# Minibinder variants against a Flavobacteriaceae STAS domain-containing protein

The target was a STAS domain-containing protein from Flavobacteriaceae.

Target sequence: MALQISECRGVFSVHGSLHSGNAAILRQHLSAYFVPQKPIILNLGRVKSIDRQASLVLSQLHAFALRKNILLSIIGKENQEILPVMQASKTSYILSNDHF

Starting binder: SDPNAVKVYILRDSPGDERDLRRLLRLARRRGVRGIRVHEDGDWYVIEAPERYAAILEEAIYE

Predicted complex (target, then binder):
């Protein structure tokens, strides 16, 4: 299935698989919405799989948001399809709690 | 674009992606979603609908 993103009121929910071929496209899409003081939530709770390269791209996006003072929250700690890969690539620290 | 709309972006990356678009539109209409607008933006198909349908569209994507 294609990479699909639903968005409403700054909450971006990602569907499908994240890999080296599409992670940069997701990063580019989201970065266009980065406006200071405007909250953005990236919800990975429904992602079917992630590879190591995509997890690194997400960590780079997280670091970029911090540098630009963007209110970015990345959620999906309960998604068993991604958490082990993100732990192994040492990127799981970017995931915040779903309760906000 | 309407900032209060729900938007679904479908990446145009592989031969099946237009099929995914058509499937989502059919499911959404069957479930009573109205006011759907569709356009293309760069690498994306973009579906917009009134935000009250956000949960319906989210579940339709998952299926």
């Amino acid at each position: 299935m294609a990479l699909q993103i639903s968005e409403c009121r700054g909450v971006f929910s990602v569907h499908g698989s994240l890999h080296s071929g599409n992670a940069a496209i997701l990063r580019q899409h989201l970065s266009a919405y980065f406006v200071p003081q405007k909250p953005i939530i990236l919800n990975l709770g429904r992602v079917k799989s992630i590879d190591r390269q995509a997890s690194l791209v997400l960590s780079q996006l997280h670091a970029f948001a911090l540098r630009k003072n963007i209110l970015l929250s990345i959620i999906g700690k309960e998604n068993q399809e991604i958490l082990p890969v993100m732990q192994a690539s040492k990127t799981s620290y970017i995931l915040s709690n779903d309760h906000f | 674009s309407d900032p209060n709309a729900v938007k679904v972006y479908i990446l145009r990356d592989s031969p099946g992606d237009e099929r995914d678009l058509r499937r989502l539109l059919r499911l959404a209409r069957r479930r009573g979603v109205r006011g759907i607008r569709v356009h293309e933006d760069g690498d994306w198909y973009v579906i917009e609908a009134p935000e009250r349908y956000a949960a319906i569209l989210e579940e339709a994507i998952y299926e």

Nothing here was measured; all structures and outcomes were computed predictions.

## The binder's helices and third strand

As a result of Ala5→Tyr + Leu24→His in the binder, predicted affinity fell, and the starting design remained the reference. Position 5 only grazed target Glu7 and Cys8 with either side chain, while His24 lost the leucine's marginal contact with target Gln4. Elsewhere, binder Tyr62 gained a hydrogen bond to target Ser6, but contacts with target Ala2 and a salt bridge to target Arg46 disappeared. Neither replacement could be blamed individually.

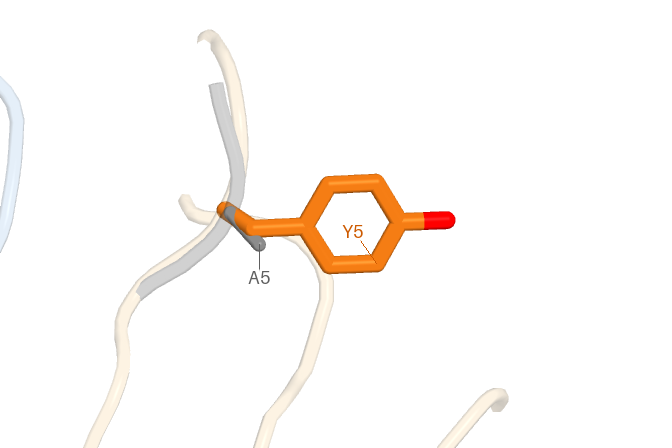
Ala5→Tyr, with the old side chain gray and the new one orange; target residues, blue in close-ups, are too distant to appear here. Dashes in these pictures mark polar contacts in a single prediction; the description keeps to bonds found in a majority of the models.

The Glu59→Trp mutant was predicted to perform on par with the reference and was not kept. Glu59, on the second helix, had formed a salt bridge with target Arg46, whereas tryptophan found no lasting partner. That charge pair therefore seemed to contribute little.

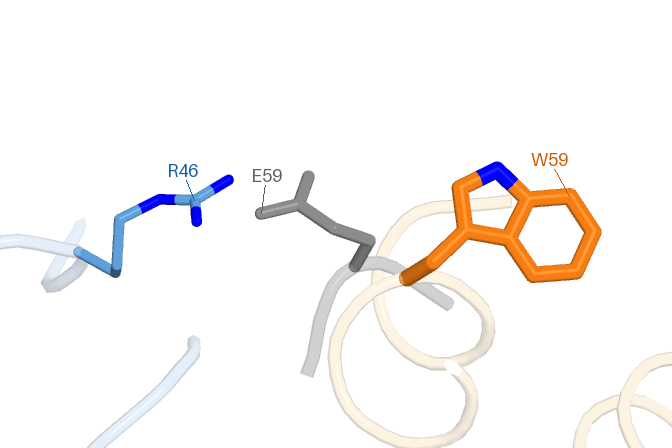
Glu59→Trp beside target Arg46.

With Trp44→Tyr engineered in, the binder became a far looser partner in the model. From the third strand, tryptophan had rested against target Ile5, Ile25 and His29. Tyrosine reached only His29, suggesting that its smaller ring could not cover the hydrophobic patch between the target's strand and helix.

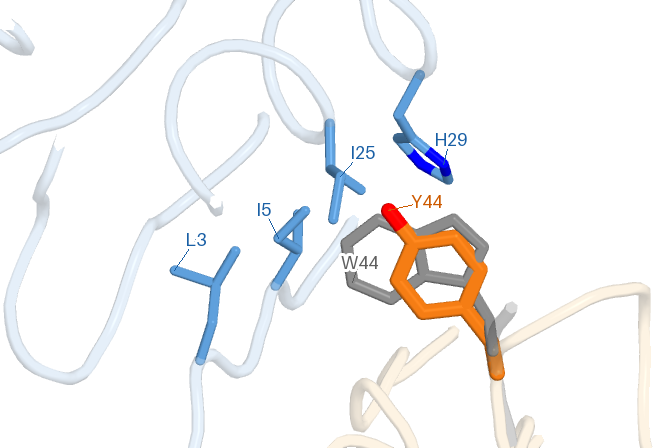
Trp44→Tyr with target Leu3, Ile5, Ile25 and His29.

The Ile61→Asn mutant showed reduced predicted binding. Isoleucine, on the second helix, had lain against target Met1 and His15. Asparagine left Met1 and hydrogen-bonded to target Gln4 and His15. An amide must shed water to make such bonds, so they may not have repaid the lost nonpolar contact.

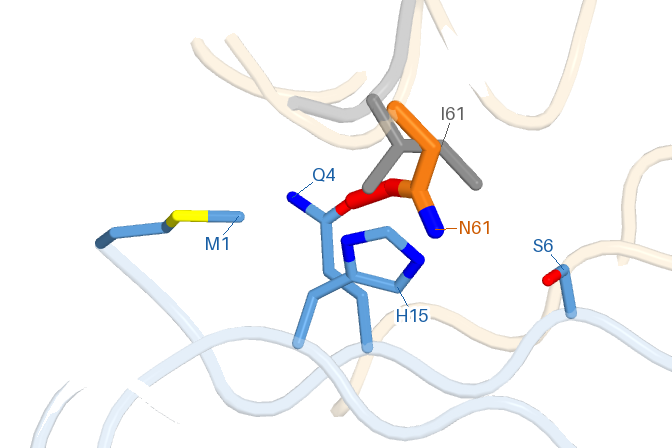
Ile61→Asn with target Met1, Gln4, Ser6 and His15.

As a result of Trp44→Gln, computed affinity dropped. Glutamine hydrogen-bonded to target His29 but gave up the packing against Ile5 and Ile25, and binder Asp17 slipped off target Ala2. Both replacements of Trp44 thus abandoned the target's isoleucines, the likely reason that both fared worse.

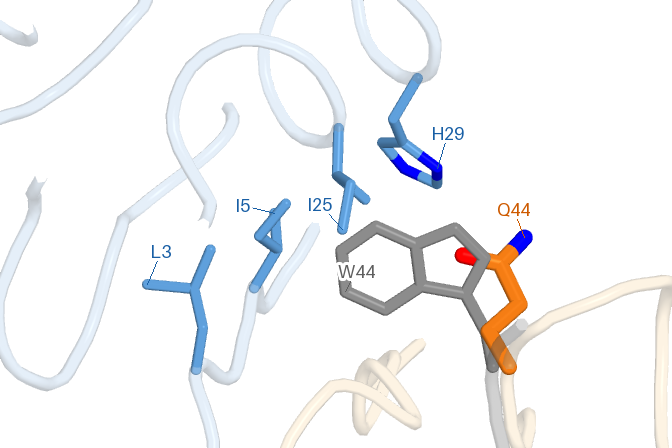
Trp44→Gln with target Leu3, Ile5, Ile25 and His29.

## Binder Leu11 and the adjoining loop

The Leu11→Lys mutant performed worse than the reference in the prediction. Leu11, on the first strand, had shared a backbone hydrogen bond with target Leu3 and nestled against Leu3 and Ile25. Lysine retained only the Ile25 contact, and its charge probably suited this oily surface poorly. Binder Asp20 also lost its bond to the backbone of target Ala2.

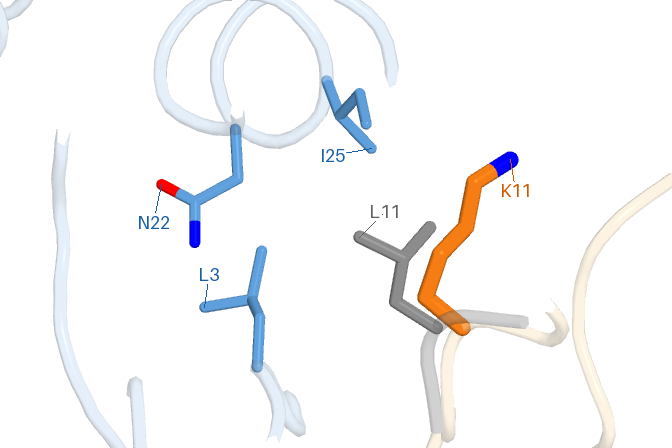
Leu11→Lys with target Leu3, Asn22 and Ile25.

Engineering in Leu11→Phe left the binder an essentially unchanged partner in the model, so leucine stayed. Phenylalanine no longer packed against target Leu3, but preserved the backbone bond to it and the contact with target Ile25. A larger nonpolar side chain appeared acceptable here.

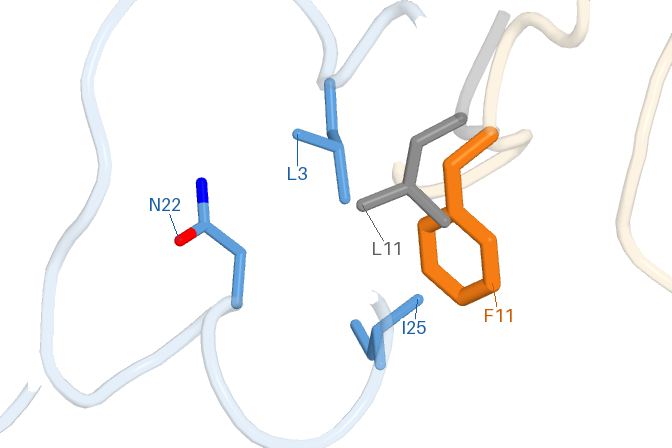
Leu11→Phe with target Leu3, Asn22 and Ile25.

The Leu11→Ala mutant showed weaker modelled binding. Alanine maintained both the backbone bond and the packing with target Leu3, yet fell short of target Ile25. A new contact between binder Asp20 and target Met1 did not compensate, which suggested that position 11 needed reach as well as hydrophobicity.

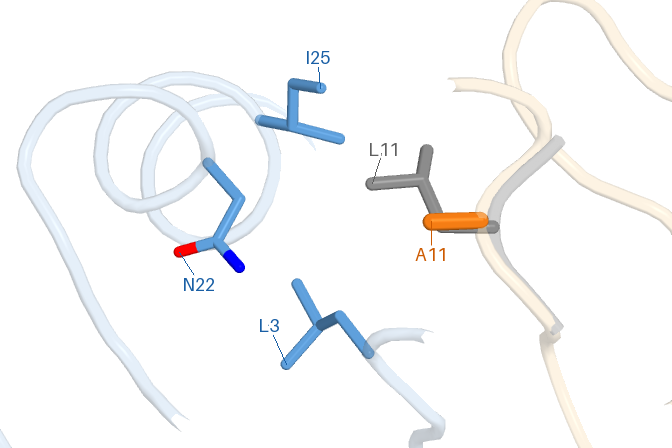
Leu11→Ala with target Leu3, Asn22 and Ile25.

As a result of Asp13→Ser, predicted affinity rose, and this mutant became the reference. Neither side chain at this loop position made a persistent contact with the target, so the contacts did not explain the gain.

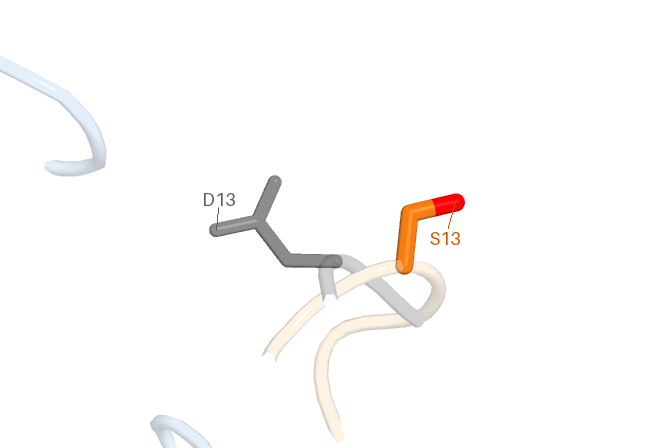
Asp13→Ser, with no target residue near enough to be drawn.

## The pairing strand and its surroundings

The Val6→Ala mutant was predicted to outperform the reference and took its place, carrying Ser13 forward. Valine, on the first strand, had pressed against target Cys8, whereas alanine only brushed Glu7 and Cys8. Binder Glu51 now packed against target Cys8 and Arg9, and binder Ala54 against Cys8, although binder Glu58 lost a hydrogen bond to target His15. The smaller side chain may have let its neighbours settle closer to the target.

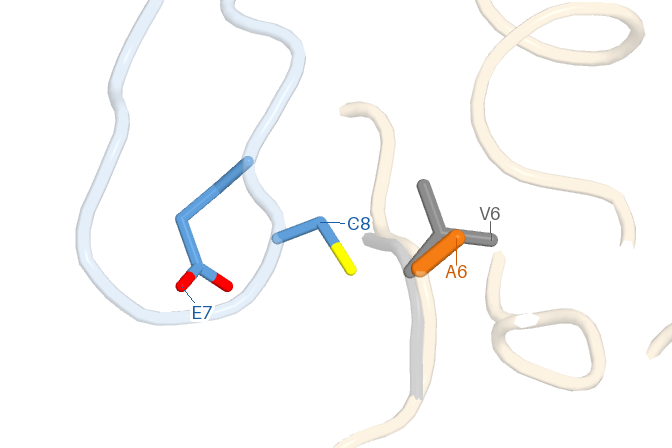
Val6→Ala beside target Glu7 and Cys8.

With Val8→Thr built in, the binder was modelled as a much looser partner. Valine had sat against target Ser6; threonine merely skimmed Glu7 and Cys8 as the whole binder shifted. The backbone bonds from binder Lys7 and Tyr9 to target Glu7 and Ile5 broke, and binder Ile10 paired with Glu7 instead. Since threonine is nearly valine's shape, its polarity plausibly upset the strand register.

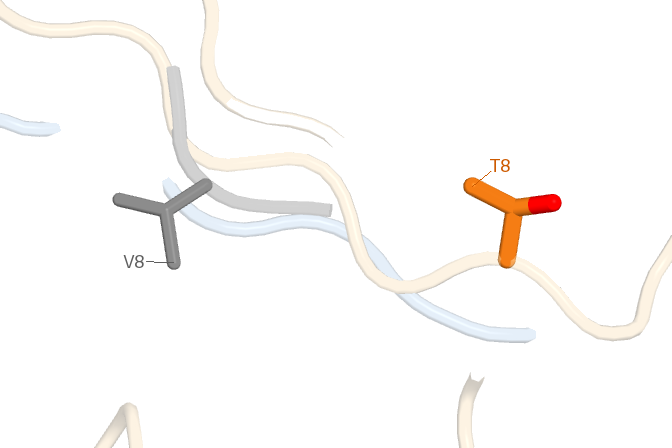
Val8→Thr, with the old binder overlaid on the new pose and no target residue near enough to be drawn.

The Asp20→Ile mutant showed reduced binding in the prediction. From the first helix, aspartate had touched target Met1 and hydrogen-bonded to the backbone of Ala2. Isoleucine, whose side chain cannot make that bond, leaned on target Gln4 instead, and binder Ser14 also parted from Ala2. The hold on the target's N-terminus seemed to have suffered.

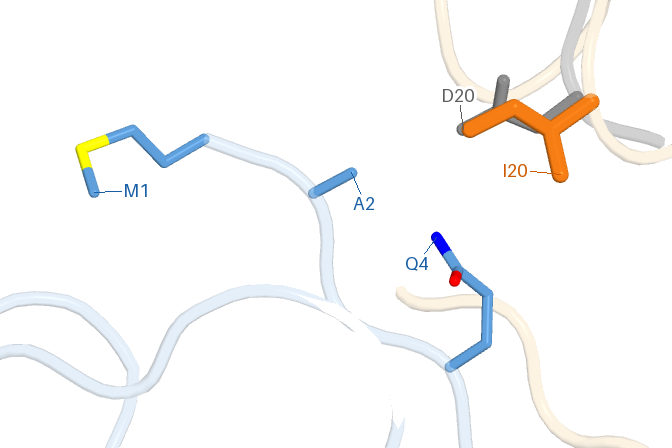
Asp20→Ile with target Met1, Ala2 and Gln4.

Leu11→Tyr brought a loss of computed affinity. Like phenylalanine, tyrosine kept the backbone bond to target Leu3 and the contact with Ile25 while giving up the packing on Leu3. This time, contacts from other binder residues to target Met1, Ala2 and Ser6 also vanished. The hydroxyl may have been unwelcome, though the two rings were compared with different references.

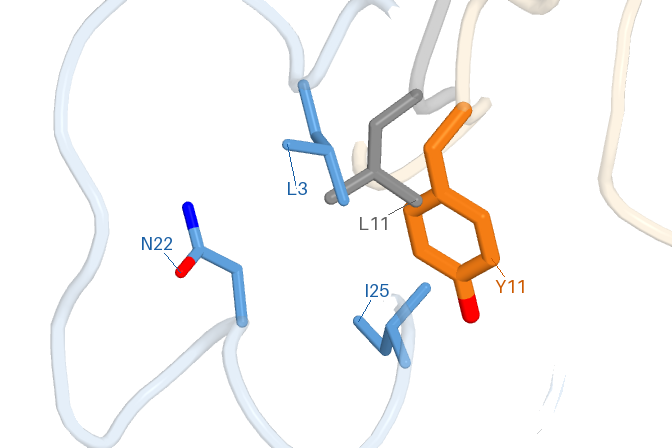
Leu11→Tyr with target Leu3, Asn22 and Ile25.

The Val8→Phe + Ala54→Ile mutant was predicted to perform far worse than the reference. Phe8 still met target Ser6, but Ile54, on the second helix, scarcely reached target Cys8, where alanine had fitted. Binder Ser14 and Asp20 lost contacts with the target's N-terminus. Added bulk may have disturbed the fit, but the effects of the two replacements could not be separated.

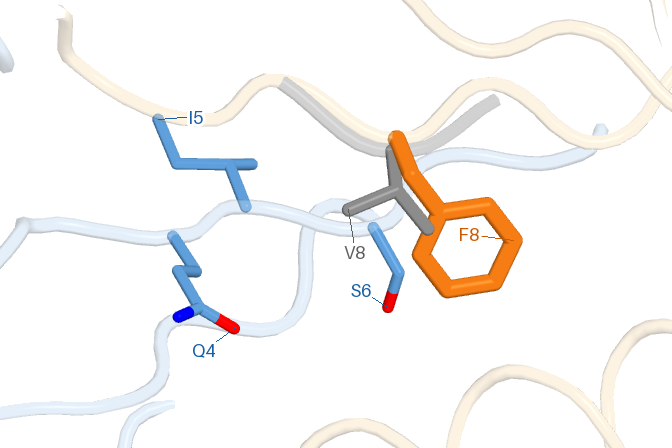
Val8→Phe with target Gln4, Ile5 and Ser6.

With Tyr9→Phe introduced, the binder was an equally tight partner by prediction, and tyrosine was retained. This strand position still paired with the backbone of target Ile5 and lay against Ile5 and His29. Only the hydrogen bond to target Tyr33 went, so the hydroxyl appeared dispensable.

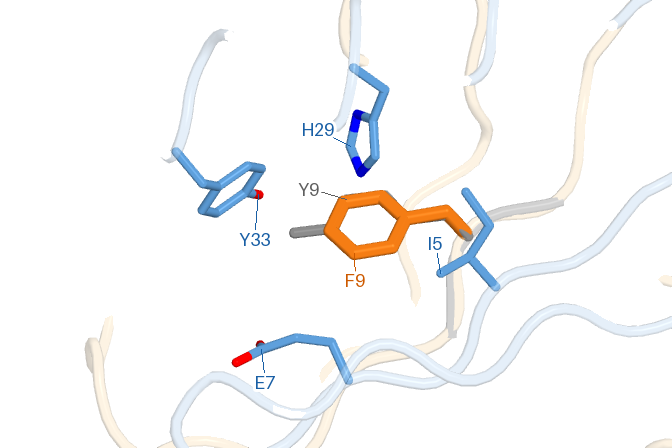
Tyr9→Phe with target Ile5, Glu7, His29 and Tyr33.

## Helix contacts with the target's N-terminal segment

The Asp17→Ala + Glu58→His mutant showed improved predicted binding and became the reference, with Ala6 and Ser13 retained. Position 17, on the first helix, stayed at the fringe of target Ala2. Glu58, on the second, had hydrogen-bonded to target Ser6 and Ser13 and packed against Ser6 and His15; histidine kept just the bond to Ser6.

Elsewhere, binder Leu11 reached target Asn22, binder Ser14 bonded to the backbone of target Leu3, and binder Asp20 packed against target Ala2, while binder Tyr62 lost its bond to target His15. A closer fit around the N-terminus might explain the gain, but neither replacement was tested alone.

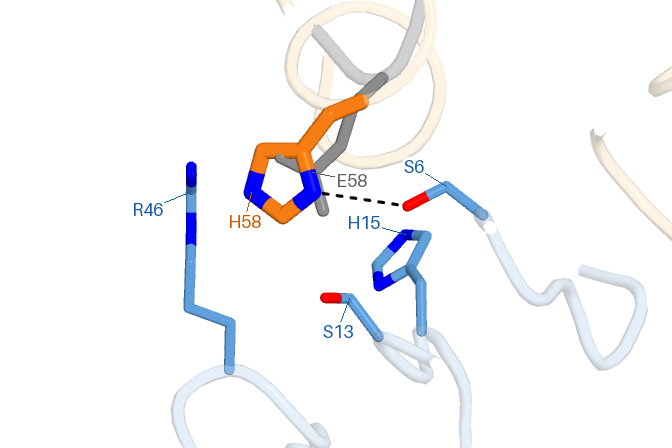
Glu58→His with target Ser6, Ser13, His15 and Arg46.

As a result of Asp20→Leu, modelled affinity declined. Like isoleucine, leucine traded the hydrogen bond to the backbone of target Ala2 for packing against Gln4. Binder Val8, Ile10 and Leu11 also lost contact with target Ser6, Gln4 and Asn22, respectively. Both nonpolar replacements pointed to the value of aspartate as a hydrogen-bond acceptor.

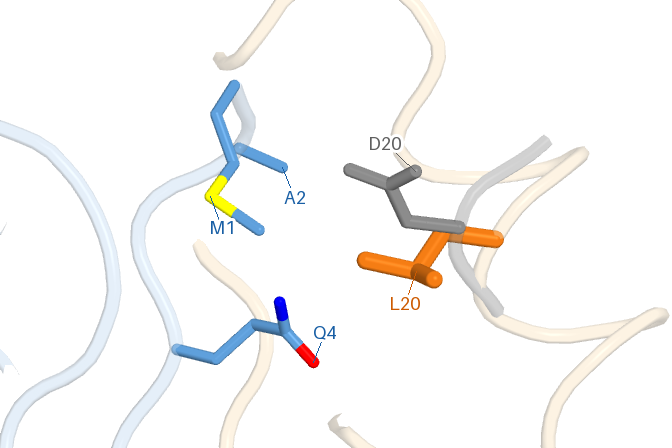
Asp20→Leu with target Met1, Ala2 and Gln4.

## The interface as a whole

The best design carried Val6→Ala + Asp13→Ser + Asp17→Ala + Glu58→His. It ranked far above the starting binder, and its interface was predicted with confidence.

Best design: SDPNAAKVYILRSSPGAERDLRRLLRLARRRGVRGIRVHEDGDWYVIEAPERYAAILHEAIYE

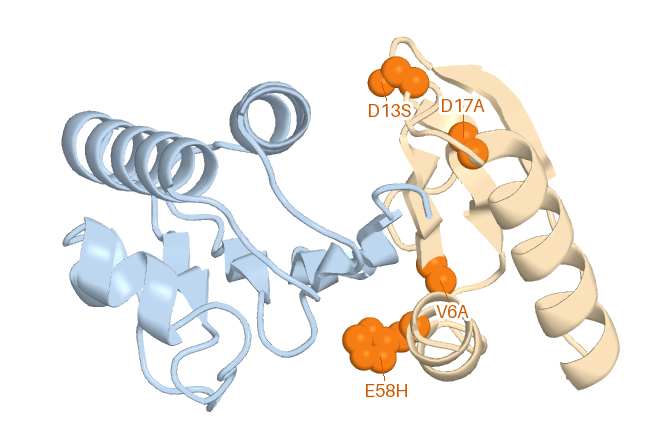
The final complex, with the target pale blue, the binder pale orange and the side chains that differ from the start as orange spheres.

The predictions favored a binder strand whose residues 7, 9 and 11 paired with the backbone of target Glu7, Ile5 and Leu3. Beside it, the patch formed by target Leu3, Ile5, Ile25 and His29 was best served by tryptophan at binder position 44 and a sizeable nonpolar residue, leucine or phenylalanine, at 11. Tyrosine and phenylalanine did equally well at 9.

Around that core, they favored binder Val8 against target Ser6, a small alanine at 6 near target Cys8, Asp20 bonded to the backbone of target Ala2, and nonpolar Ile61 against target His15. Binder Ser13 was also preferred, as were Ala17 and His58 as a pair, whereas the salt bridge to target Arg46 appeared optional.

On the binder, the predictions disfavored smaller or more polar residues at 44; lysine, alanine or tyrosine at 11; aliphatic residues at 20; and asparagine at 61. They also weighed against Tyr5 combined with His24, and heavily against both threonine at 8 and added bulk at 8 and 54 together.